The target was a DUF4936 family protein from Oxalobacteraceae, or possibly one domain of it. Its site was a helical surface, addressed by the four-stranded sheet of an 85-residue minibinder. All structures and binding effects described here were computed, and none was measured.

Target sequence: MDLYIYYRVGTAQAISLFGKIKGVQAMLQARLGIAGALKRRPGEQDGLQTWMEIYPDIPPAQADAFSRTLAQALADCGAADLISGERHVEQFEDVAPCA

Starting binder, the first baseline: SEELIEIVEKRLPGAKLIYEEDDEDQLLVVFAKKDSSGKEYYPVFNFYRKDGKILLDAFILELPGKSVEADSVEEALDKLEELVQ

Folding the sequences together gives this model.
């Protein structure tokens, strides 16, 4: 299962949010072996940037535990207070023929 | 930087650097360390420039409620060492 998570962040908050997100991603890699990526849309609009977190290849058996661990870590470090608006979470899986 | 990483490793024996982002206006380092029970926790140090000042956001992942604010590296390490006894 793949998670794609996107939101807006003000340029003034970006450096602080970067530390929180990359810290959480490093912890998730170390604890759970799940690599994360962080990307942004080039440029900004009205002082806001659009960021995307990407967590590919989450084992289905770990998907709920991974999502809870991620959400708890972000709450504990205060990442949500730095985001402008909502954190949008999208779940995707392989489009596979019936196996 | 290299000097900062060495200071942290000296003050937190057994901590391993697991992530570093170093650029002109920001230094972010993440460590993994085991507590006395063998449980891993993850000290995070985010140093950056804002409004002509150097600021430090420091916090620990997997030890709930452990966040510090500090005006210097040494102050942040003193506070974090008190929290991770």
């Amino acid at each position: 299962m793949d998670l794609y998570i996107y939101y807006r962040v003000g340029t003034a908050q970006a450096i602080s949010l970067f530390g929180k997100i990359k810290g959480v991603q490093a912890m998730l890699q170390a604890r759970l072996g799940i690599a994360g990526a962080l990307k942004r849309r080039p440029g900004e609009q009205d002082g806001l940037q659009t960021w995307m977190e990407i967590y590919p290849d989450i084992p289905p058996a770990q998907a709920d535990a991974f999502s809870r661990t991620l959400a708890q870590a972000l709450a504990d470090c205060g990442a949500a207070d730095l985001i402008s608006g909502e954190r949008h979470v999208e779940q995707f899986e392989d489009v596979a023929p019936c196996a | 930087s290299e000097e900062l990483i060495e200071i942290v490793e000296k003050r937190l024996p057994g901590a391993k650097l697991i992530y570093e982002e170093d650029d002109e206006d920001q230094l972010l380092v993440v460590f993994a360390k085991k507590d006395s029970s063998g449980k891993e926790y993850y000290p995070v140090f985010n140093f950056y420039r804002k409004d002509g000042k150097i600021l430090l956001d420091a916090f620990i992942l997997e030890l709930p409620g452990k966040s510090v604010e500090a005006d210097s590296v040494e102050e942040a390490l003193d506070k974090l060492e008190e929290l991770v006894q």

## Design 1

The binder received Leu28Met and Glu62Ile. Leu28, in strand 2, had rested on target Phe18, Gly19 and Lys22, while Glu62, in strand 4, had lain against target Met27 and formed a salt bridge with Arg31. Predicted binding was reduced. Met28 no longer reached Phe18, and Ile62 made no lasting contact, so either loss could have contributed.

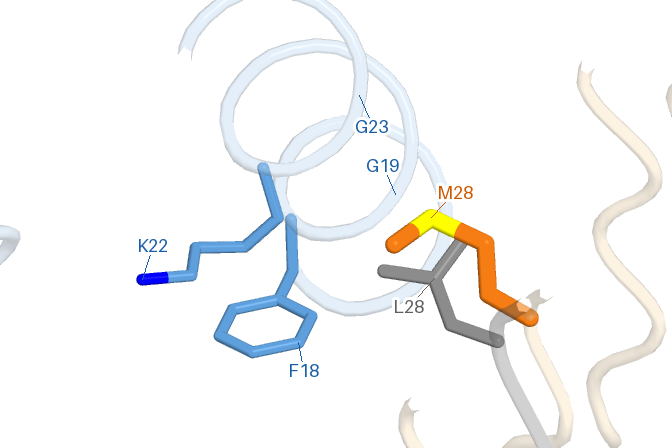
Leu28Met is shown near target Phe18, Gly19, Lys22 and Gly23, with the old side chain gray, the new one orange and target residues blue. Only one of the repeated predictions is pictured each time, with dashes for its possible hydrogen bonds; the text follows the consensus of the predictions, so the two can differ.

## Design 2

Phe47Ile, in strand 3, and Ala76Val, in helix 2, replaced residues with no persistent target contact. The binder became much less likely to bind, by the model, and could not be placed reliably. Interface contacts did not explain this, although disturbed packing within the binder might.

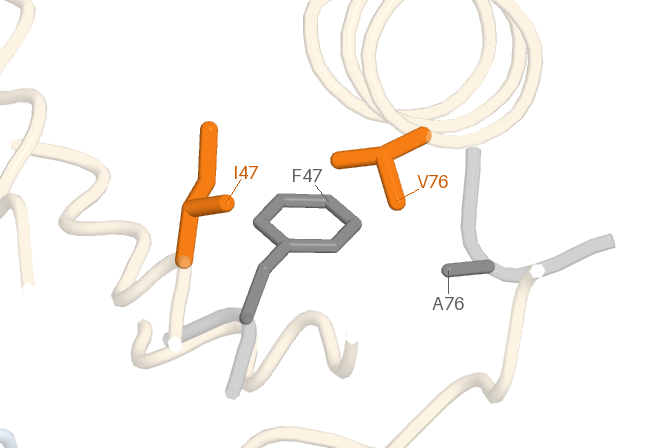
Phe47Ile and Ala76Val are shown, with no target residue near enough to draw.

## Design 3

Glu62Met removed the charge that paired with target Arg31, and Pro64Lys replaced a loop residue that grazed target Asp76. Predicted binding was essentially unchanged, and the baseline stayed. Met62 lay against target Met27, Arg31, Thr69 and Gln72, with a backbone hydrogen bond to Asp76, while Lys64 stayed clear. Binder Asp57 gained a salt bridge to target Lys20, but strands 1 and 2 lost some packing. Gains and losses may have balanced.

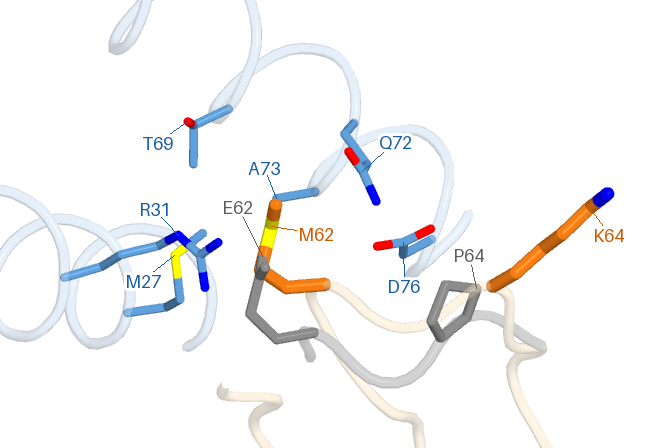
Glu62Met and Pro64Lys are shown with target Met27, Arg31, Thr69, Gln72 and Asp76.

## Design 4

Tyr19Phe altered a strand 1 ring lying on target Lys22 and Ala26, and Lys50Leu a strand 3 residue that skimmed target Ala12. The pair had little effect on predicted stability and was not kept. Both new residues repeated the old contacts, suggesting that the tyrosine hydroxyl was dispensable.

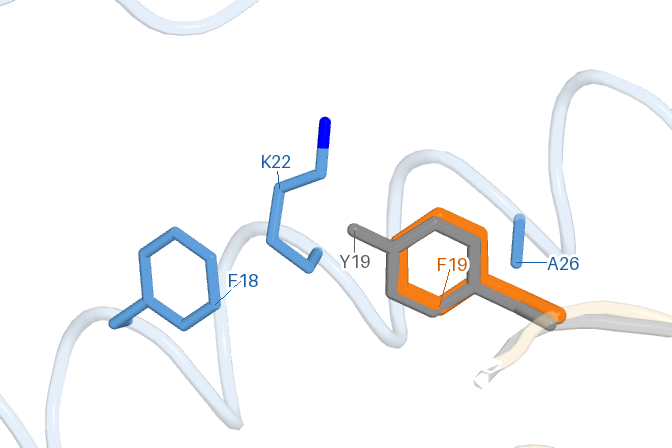
Tyr19Phe is shown with target Phe18, Lys22 and Ala26.

## Design 5

Asp57Asn and Leu61Phe both fell in strand 4, where Asp57 had hydrogen-bonded to target Ser16 and Leu61 had covered target Gly23 and Val24. They were predicted to destabilize the complex greatly. Asn57 lost the hydrogen bond. Phe61 reached further, to target Met27, Ala73 and Cys77, but binder Glu62 lost its packing. The weaker acceptor, the bulkier ring or both may have been responsible.

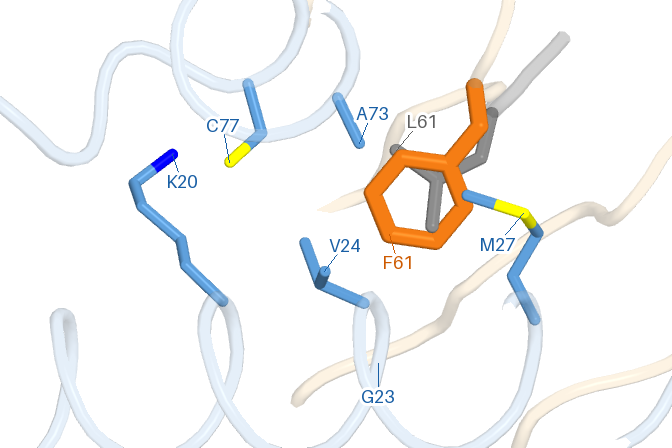
Leu61Phe is shown with target Gly23, Val24, Met27, Ala73 and Cys77.

## Design 6

Asp57Gly removed the side chain bonded to target Ser16, and Phe59Lys replaced a ring lying on target Lys20 and Cys77. Predicted binding fell sharply. No dependable arrangement emerged. Glycine tends to weaken strands, and a lysine beside Lys20 could have introduced repulsion.

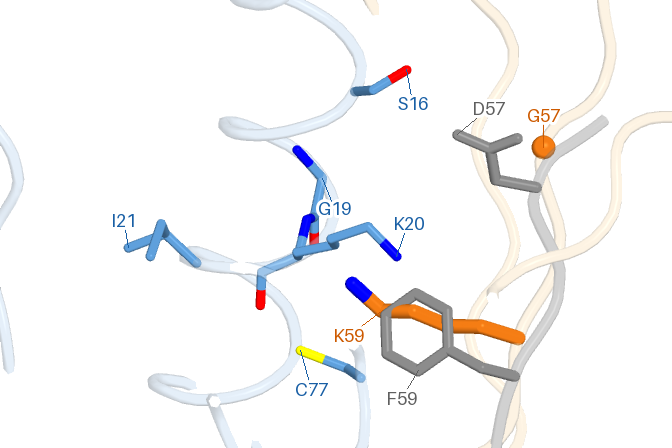
Phe59Lys and Asp57Gly are shown with target Ser16, Gly19, Lys20 and Cys77.

## Design 7

Ile18Trp enlarged a strand 1 residue touching target Ala26. Asn46Gln lengthened a strand 3 residue that hydrogen-bonded to the backbone of target Ile15 and sat against Gly19. By the model, this design was less likely to bind. Trp18 added target Ala30 and Gln46 kept the backbone bond, but binder Asp57 lost target Ser16 and binder Phe59 lost target Cys77. The larger residues may have shifted the sheet.

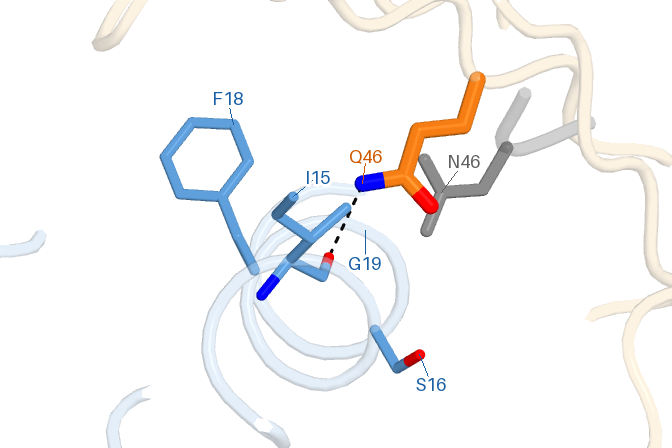
Asn46Gln is shown with target Ile15, Ser16, Phe18 and Gly19.

## Design 8

Tyr19Gln replaced the ring on target Lys22 and Ala26, and Glu62Tyr the acid beside target Met27 and Arg31. The prediction was a less stable complex. Gln19 retained only Ala26, and Tyr62 merely brushed target Asp76. A new salt bridge from binder Glu21 to target Lys22 apparently did not offset the losses.

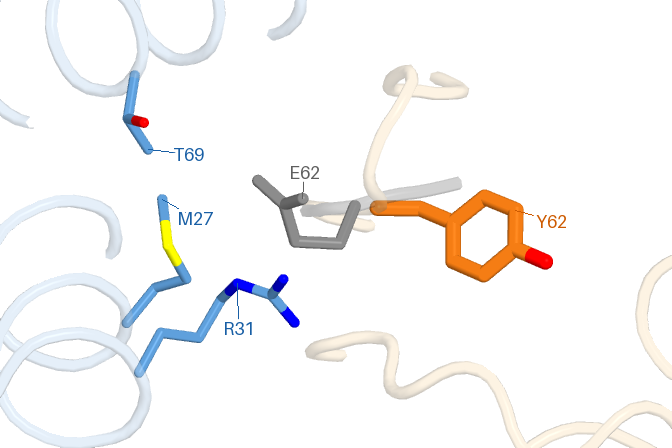
Glu62Tyr is shown with target Met27, Arg31 and Thr69.

## Design 9

Tyr19Phe, at the contact with target Lys22 and Ala26, was paired with Val44Leu in strand 3, where valine had lightly touched target Gly19 and Gly23. Predicted binding was greatly reduced, although the contacts stayed alike. Because Phe19 was tolerated in design 4, Leu44 was the likelier cause, perhaps through a poorer fit against the helix or lower strand propensity.

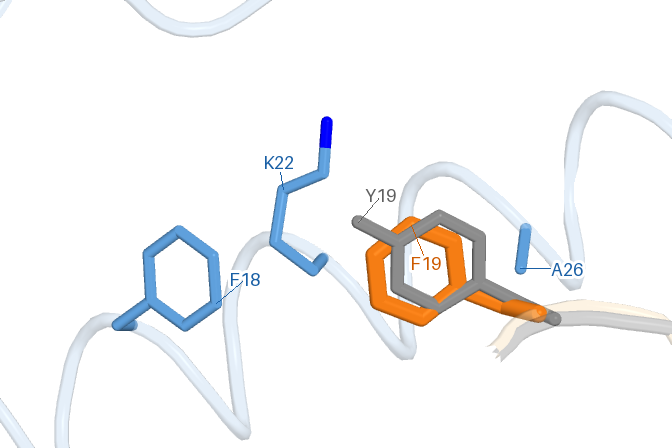
Tyr19Phe is shown beside target Phe18, Lys22 and Ala26.

## Design 10

Asp57Glu extended the partner of target Ser16, and Phe59Leu shrank the residue on target Lys20 and Cys77. The modelled likelihood of binding hardly moved, so the baseline stood. Glu57 kept the hydrogen bond and added packing on Ser16, which may have compensated for Leu59 only grazing its partners and binder Glu62 losing its packing.

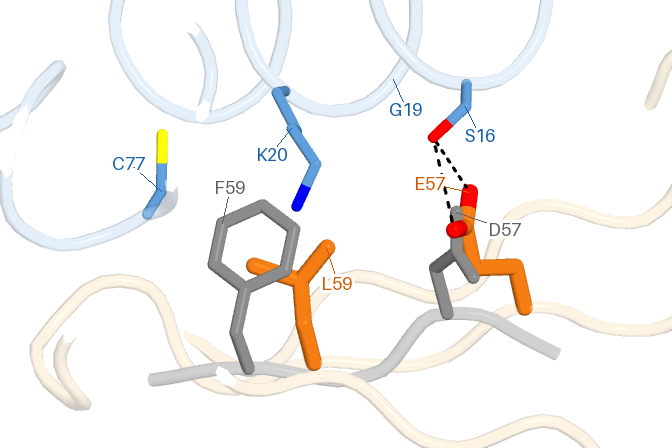
Phe59Leu and Asp57Glu are shown with target Ser16, Gly19, Lys20 and Cys77.

## Design 11

Glu21Phe changed a strand 1 residue lying on target Phe18, and Lys50Gln the residue skimming target Ala12. Predicted binding was improved, and this became the baseline. Phe21 placed an aromatic ring against Phe18, plausibly a better match than a carboxylate. Gln50 hydrogen-bonded to the backbone of Ala12, which the leucine of design 4 could not do through its side chain. The two contributions were not separated.

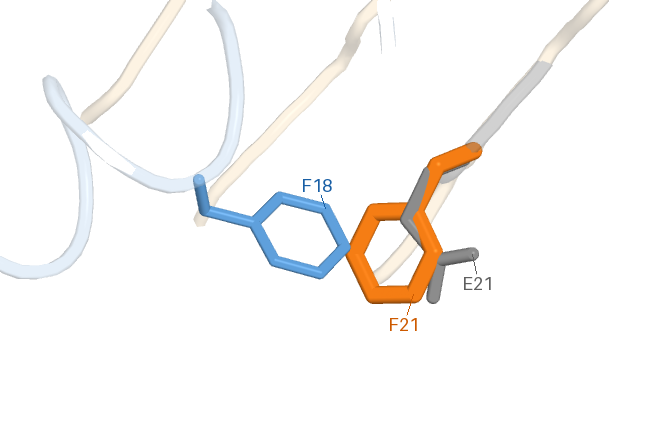
Glu21Phe is shown with target Phe18.

## Design 12

Pro64Glu and Ser67Ala altered the loop after strand 4, where neither residue held a steady target contact in the new baseline. Together they were predicted to stabilize the complex, and both were carried forward. Ala67 settled against target Cys77, while Glu64 made no lasting contact. A methyl group may have suited the cysteine, and removing proline may have let the loop adjust.

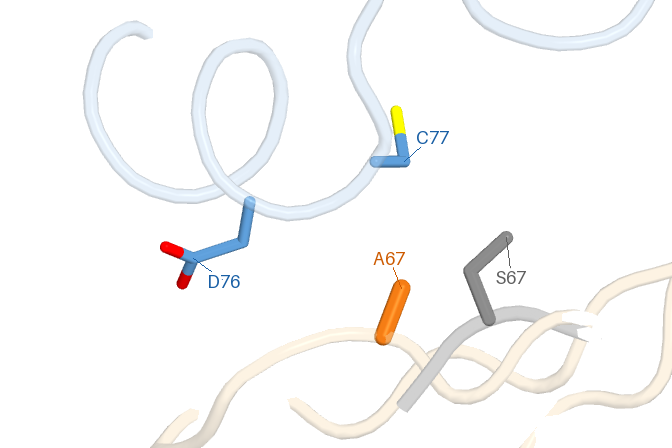
Ser67Ala is shown with target Asp76 and Cys77, the old binder laid onto the new pose.

## Design 13

Asn46Trp replaced the residue bonded to the backbone of target Ile15, and Glu75Asp a helix 2 residue without steady target contact. The binder was far less likely to bind, by the model. Its placement was uncertain, possibly because an indole could not fit where the small amide had sat.

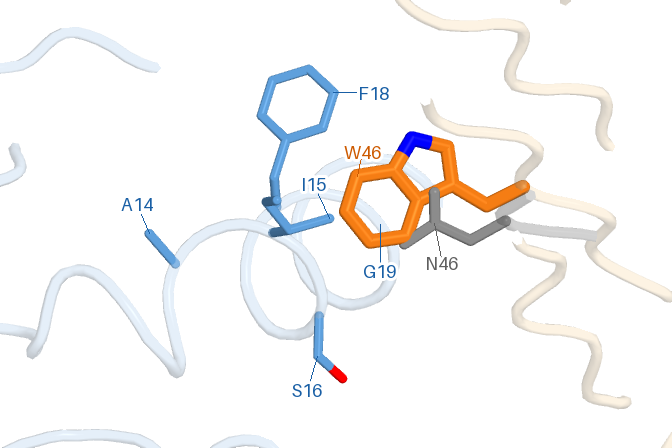
Asn46Trp is shown with target Ala14, Ile15, Ser16, Phe18 and Gly19.

## Design 14

Asn46Trp, again at the bond to target Ile15, was combined with Lys66Arg, at a loop residue that brushed target Asp76. Predicted binding dropped steeply, with no reliable pose. The same result with two different partners implicated the tryptophan.

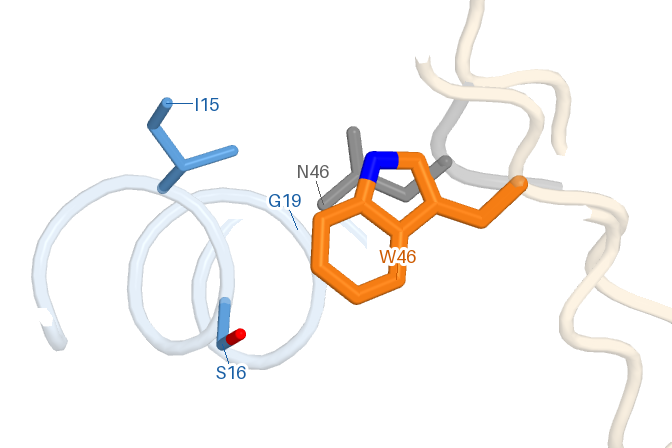
Asn46Trp is shown with target Ile15, Ser16 and Gly19.

## Design 15

Tyr48Phe removed the hydroxyl from a strand 3 ring on target Ile15, and Lys66Arg changed the residue near target Asp76. These substitutions were predicted to destabilize the complex. Phe48 still met Ile15, and Arg66 had no steady partner. Such small contact changes left the result unexplained.

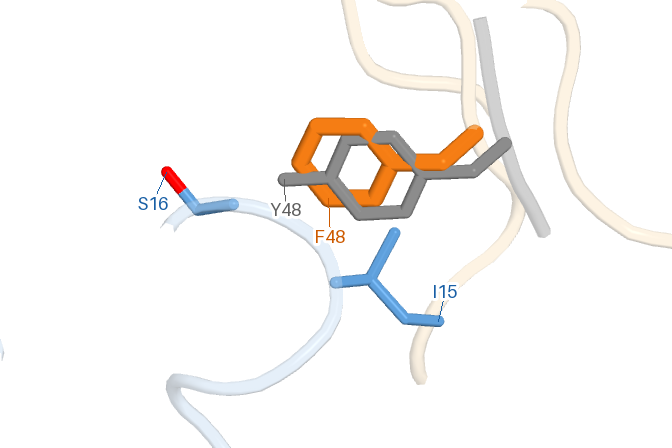
Tyr48Phe is shown with target Ile15 and Ser16.

## Design 16

Tyr48Arg and Phe59Leu replaced the rings on target Ile15 and on target Lys20 and Cys77, respectively. Predicted binding was reduced. Arg48 still touched Ile15, but Leu59 kept only Cys77. A charged group may have suited Ile15 poorly, and the Glu57 that accompanied Leu59 in design 10 was absent.

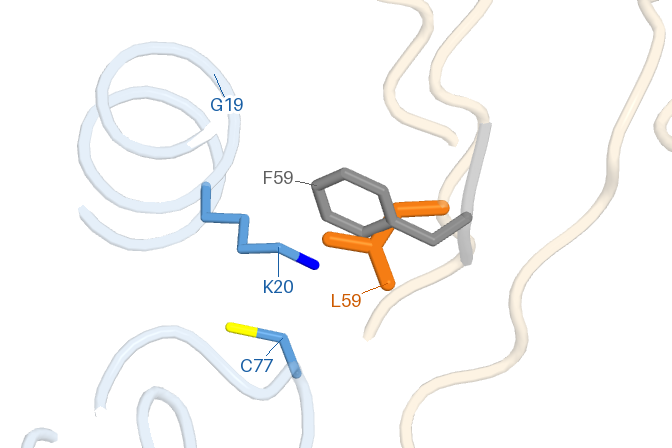
Phe59Leu is shown with target Gly19, Lys20 and Cys77.

## Design 17

Tyr19Gln changed the residue on target Lys22, and Tyr42Trp enlarged a strand 3 ring on target Met27 and Arg31. The model indicated a much less stable complex. Trp42 kept both partners and Gln19 moved to target Ala26. However, binder Leu28, Asn46 and Leu61 lost their contacts with target Phe18, Ile15 and Gly23, respectively, suggesting a displaced sheet.

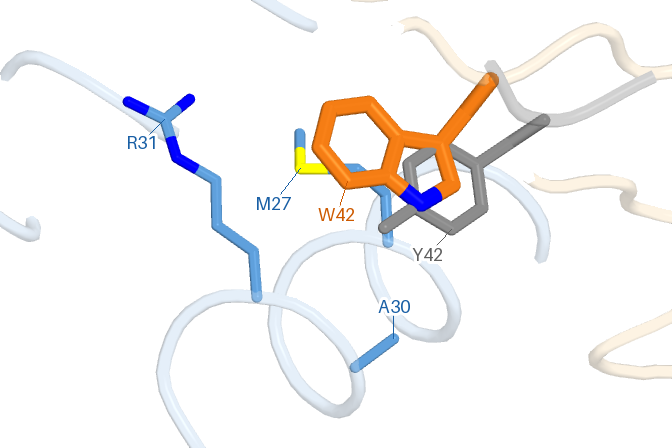
Tyr42Trp is shown with target Met27, Ala30 and Arg31.

## Design 18

Tyr19Asn shortened the residue on target Lys22, and Leu61Lys replaced the one covering target Gly23, Val24 and Cys77. Binding became far less likely, by the model, and no trustworthy pose was found. Burying a charge on that nonpolar patch would be costly, though the lost ring may also have mattered.

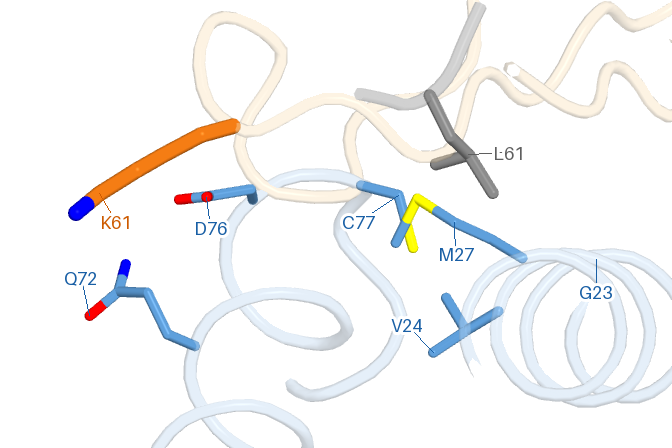
Leu61Lys is shown with target Gly23, Val24, Met27 and Cys77, the variant laid onto the earlier design's pose.

## Design 19

Gln26Arg altered a strand 2 residue on target Ile15 and Phe18, and Tyr42Ile the ring on target Met27 and Arg31. Predicted binding was strongly reduced. The binder could not be positioned with confidence. Charge beside nonpolar residues or the loss of a flat packing surface could each have been the reason.

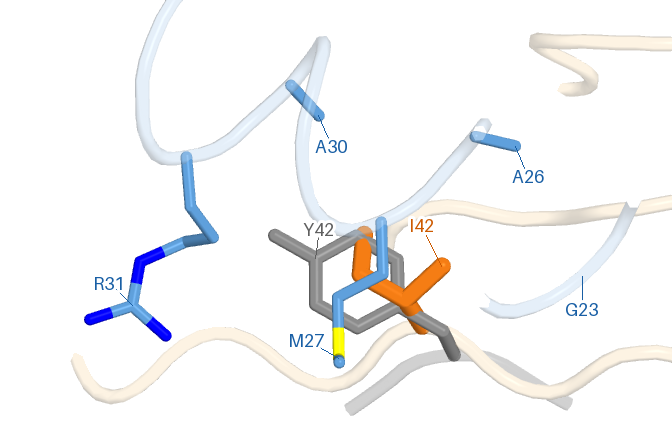
Tyr42Ile is shown with target Gly23, Ala26, Met27, Ala30 and Arg31, the variant laid onto the earlier design's pose.

## Final design and requirements of the site

Design 12 was the best overall, carrying Glu21Phe, Lys50Gln, Pro64Glu and Ser67Ala. Its predicted binding was far better than that of the starting binder, and its interface was modelled with confidence. In it, binder Leu63 lay against target Met27 and Arg31, and Glu62 was no longer among the contacts.

Final sequence: SEELIEIVEKRLPGAKLIYEFDDEDQLLVVFAKKDSSGKEYYPVFNFYRQDGKILLDAFILELEGKAVEADSVEEALDKLEELVQ

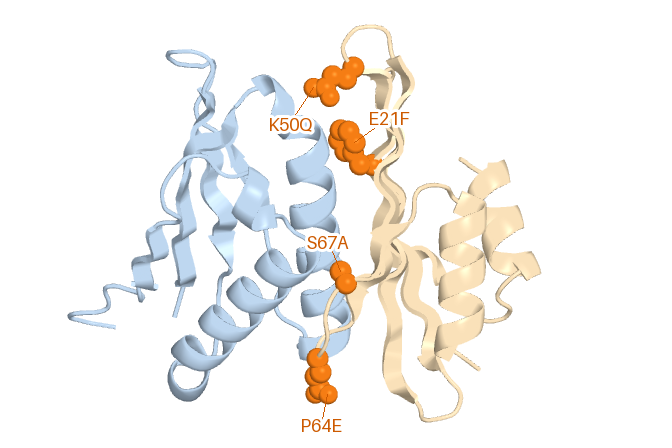
The final complex is shown with the target pale blue, the binder pale orange and the side chains that differ from the start as orange spheres.

The predictions favored a sheet fitted closely to the target helix bearing Gly19 and Gly23. Nonpolar or aromatic binder residues carried most of the interface: Phe21 and Leu28 on target Phe18, Tyr48 on Ile15, a ring at 19 on Lys22, Ile18 and Val30 on Ala26, and Tyr42 and Leu63 on Met27 and Arg31. Binder Phe59, Leu61 and Ala67 gathered around target Cys77. At the polar end, the predictions favored the amides of binder Asn46 and Gln50 for the target backbone at Ile15 and Ala12, and an acid at 57 for target Ser16.

They disfavored designs with added bulk at binder positions 42, 44, 46 or 61, positive charge at 26, 48, 59 or 61, or altered residues at 47 and 76, even where new contacts appeared. Because substitutions came in pairs, these single-position preferences remained inferences, best supported for avoiding tryptophan at 46.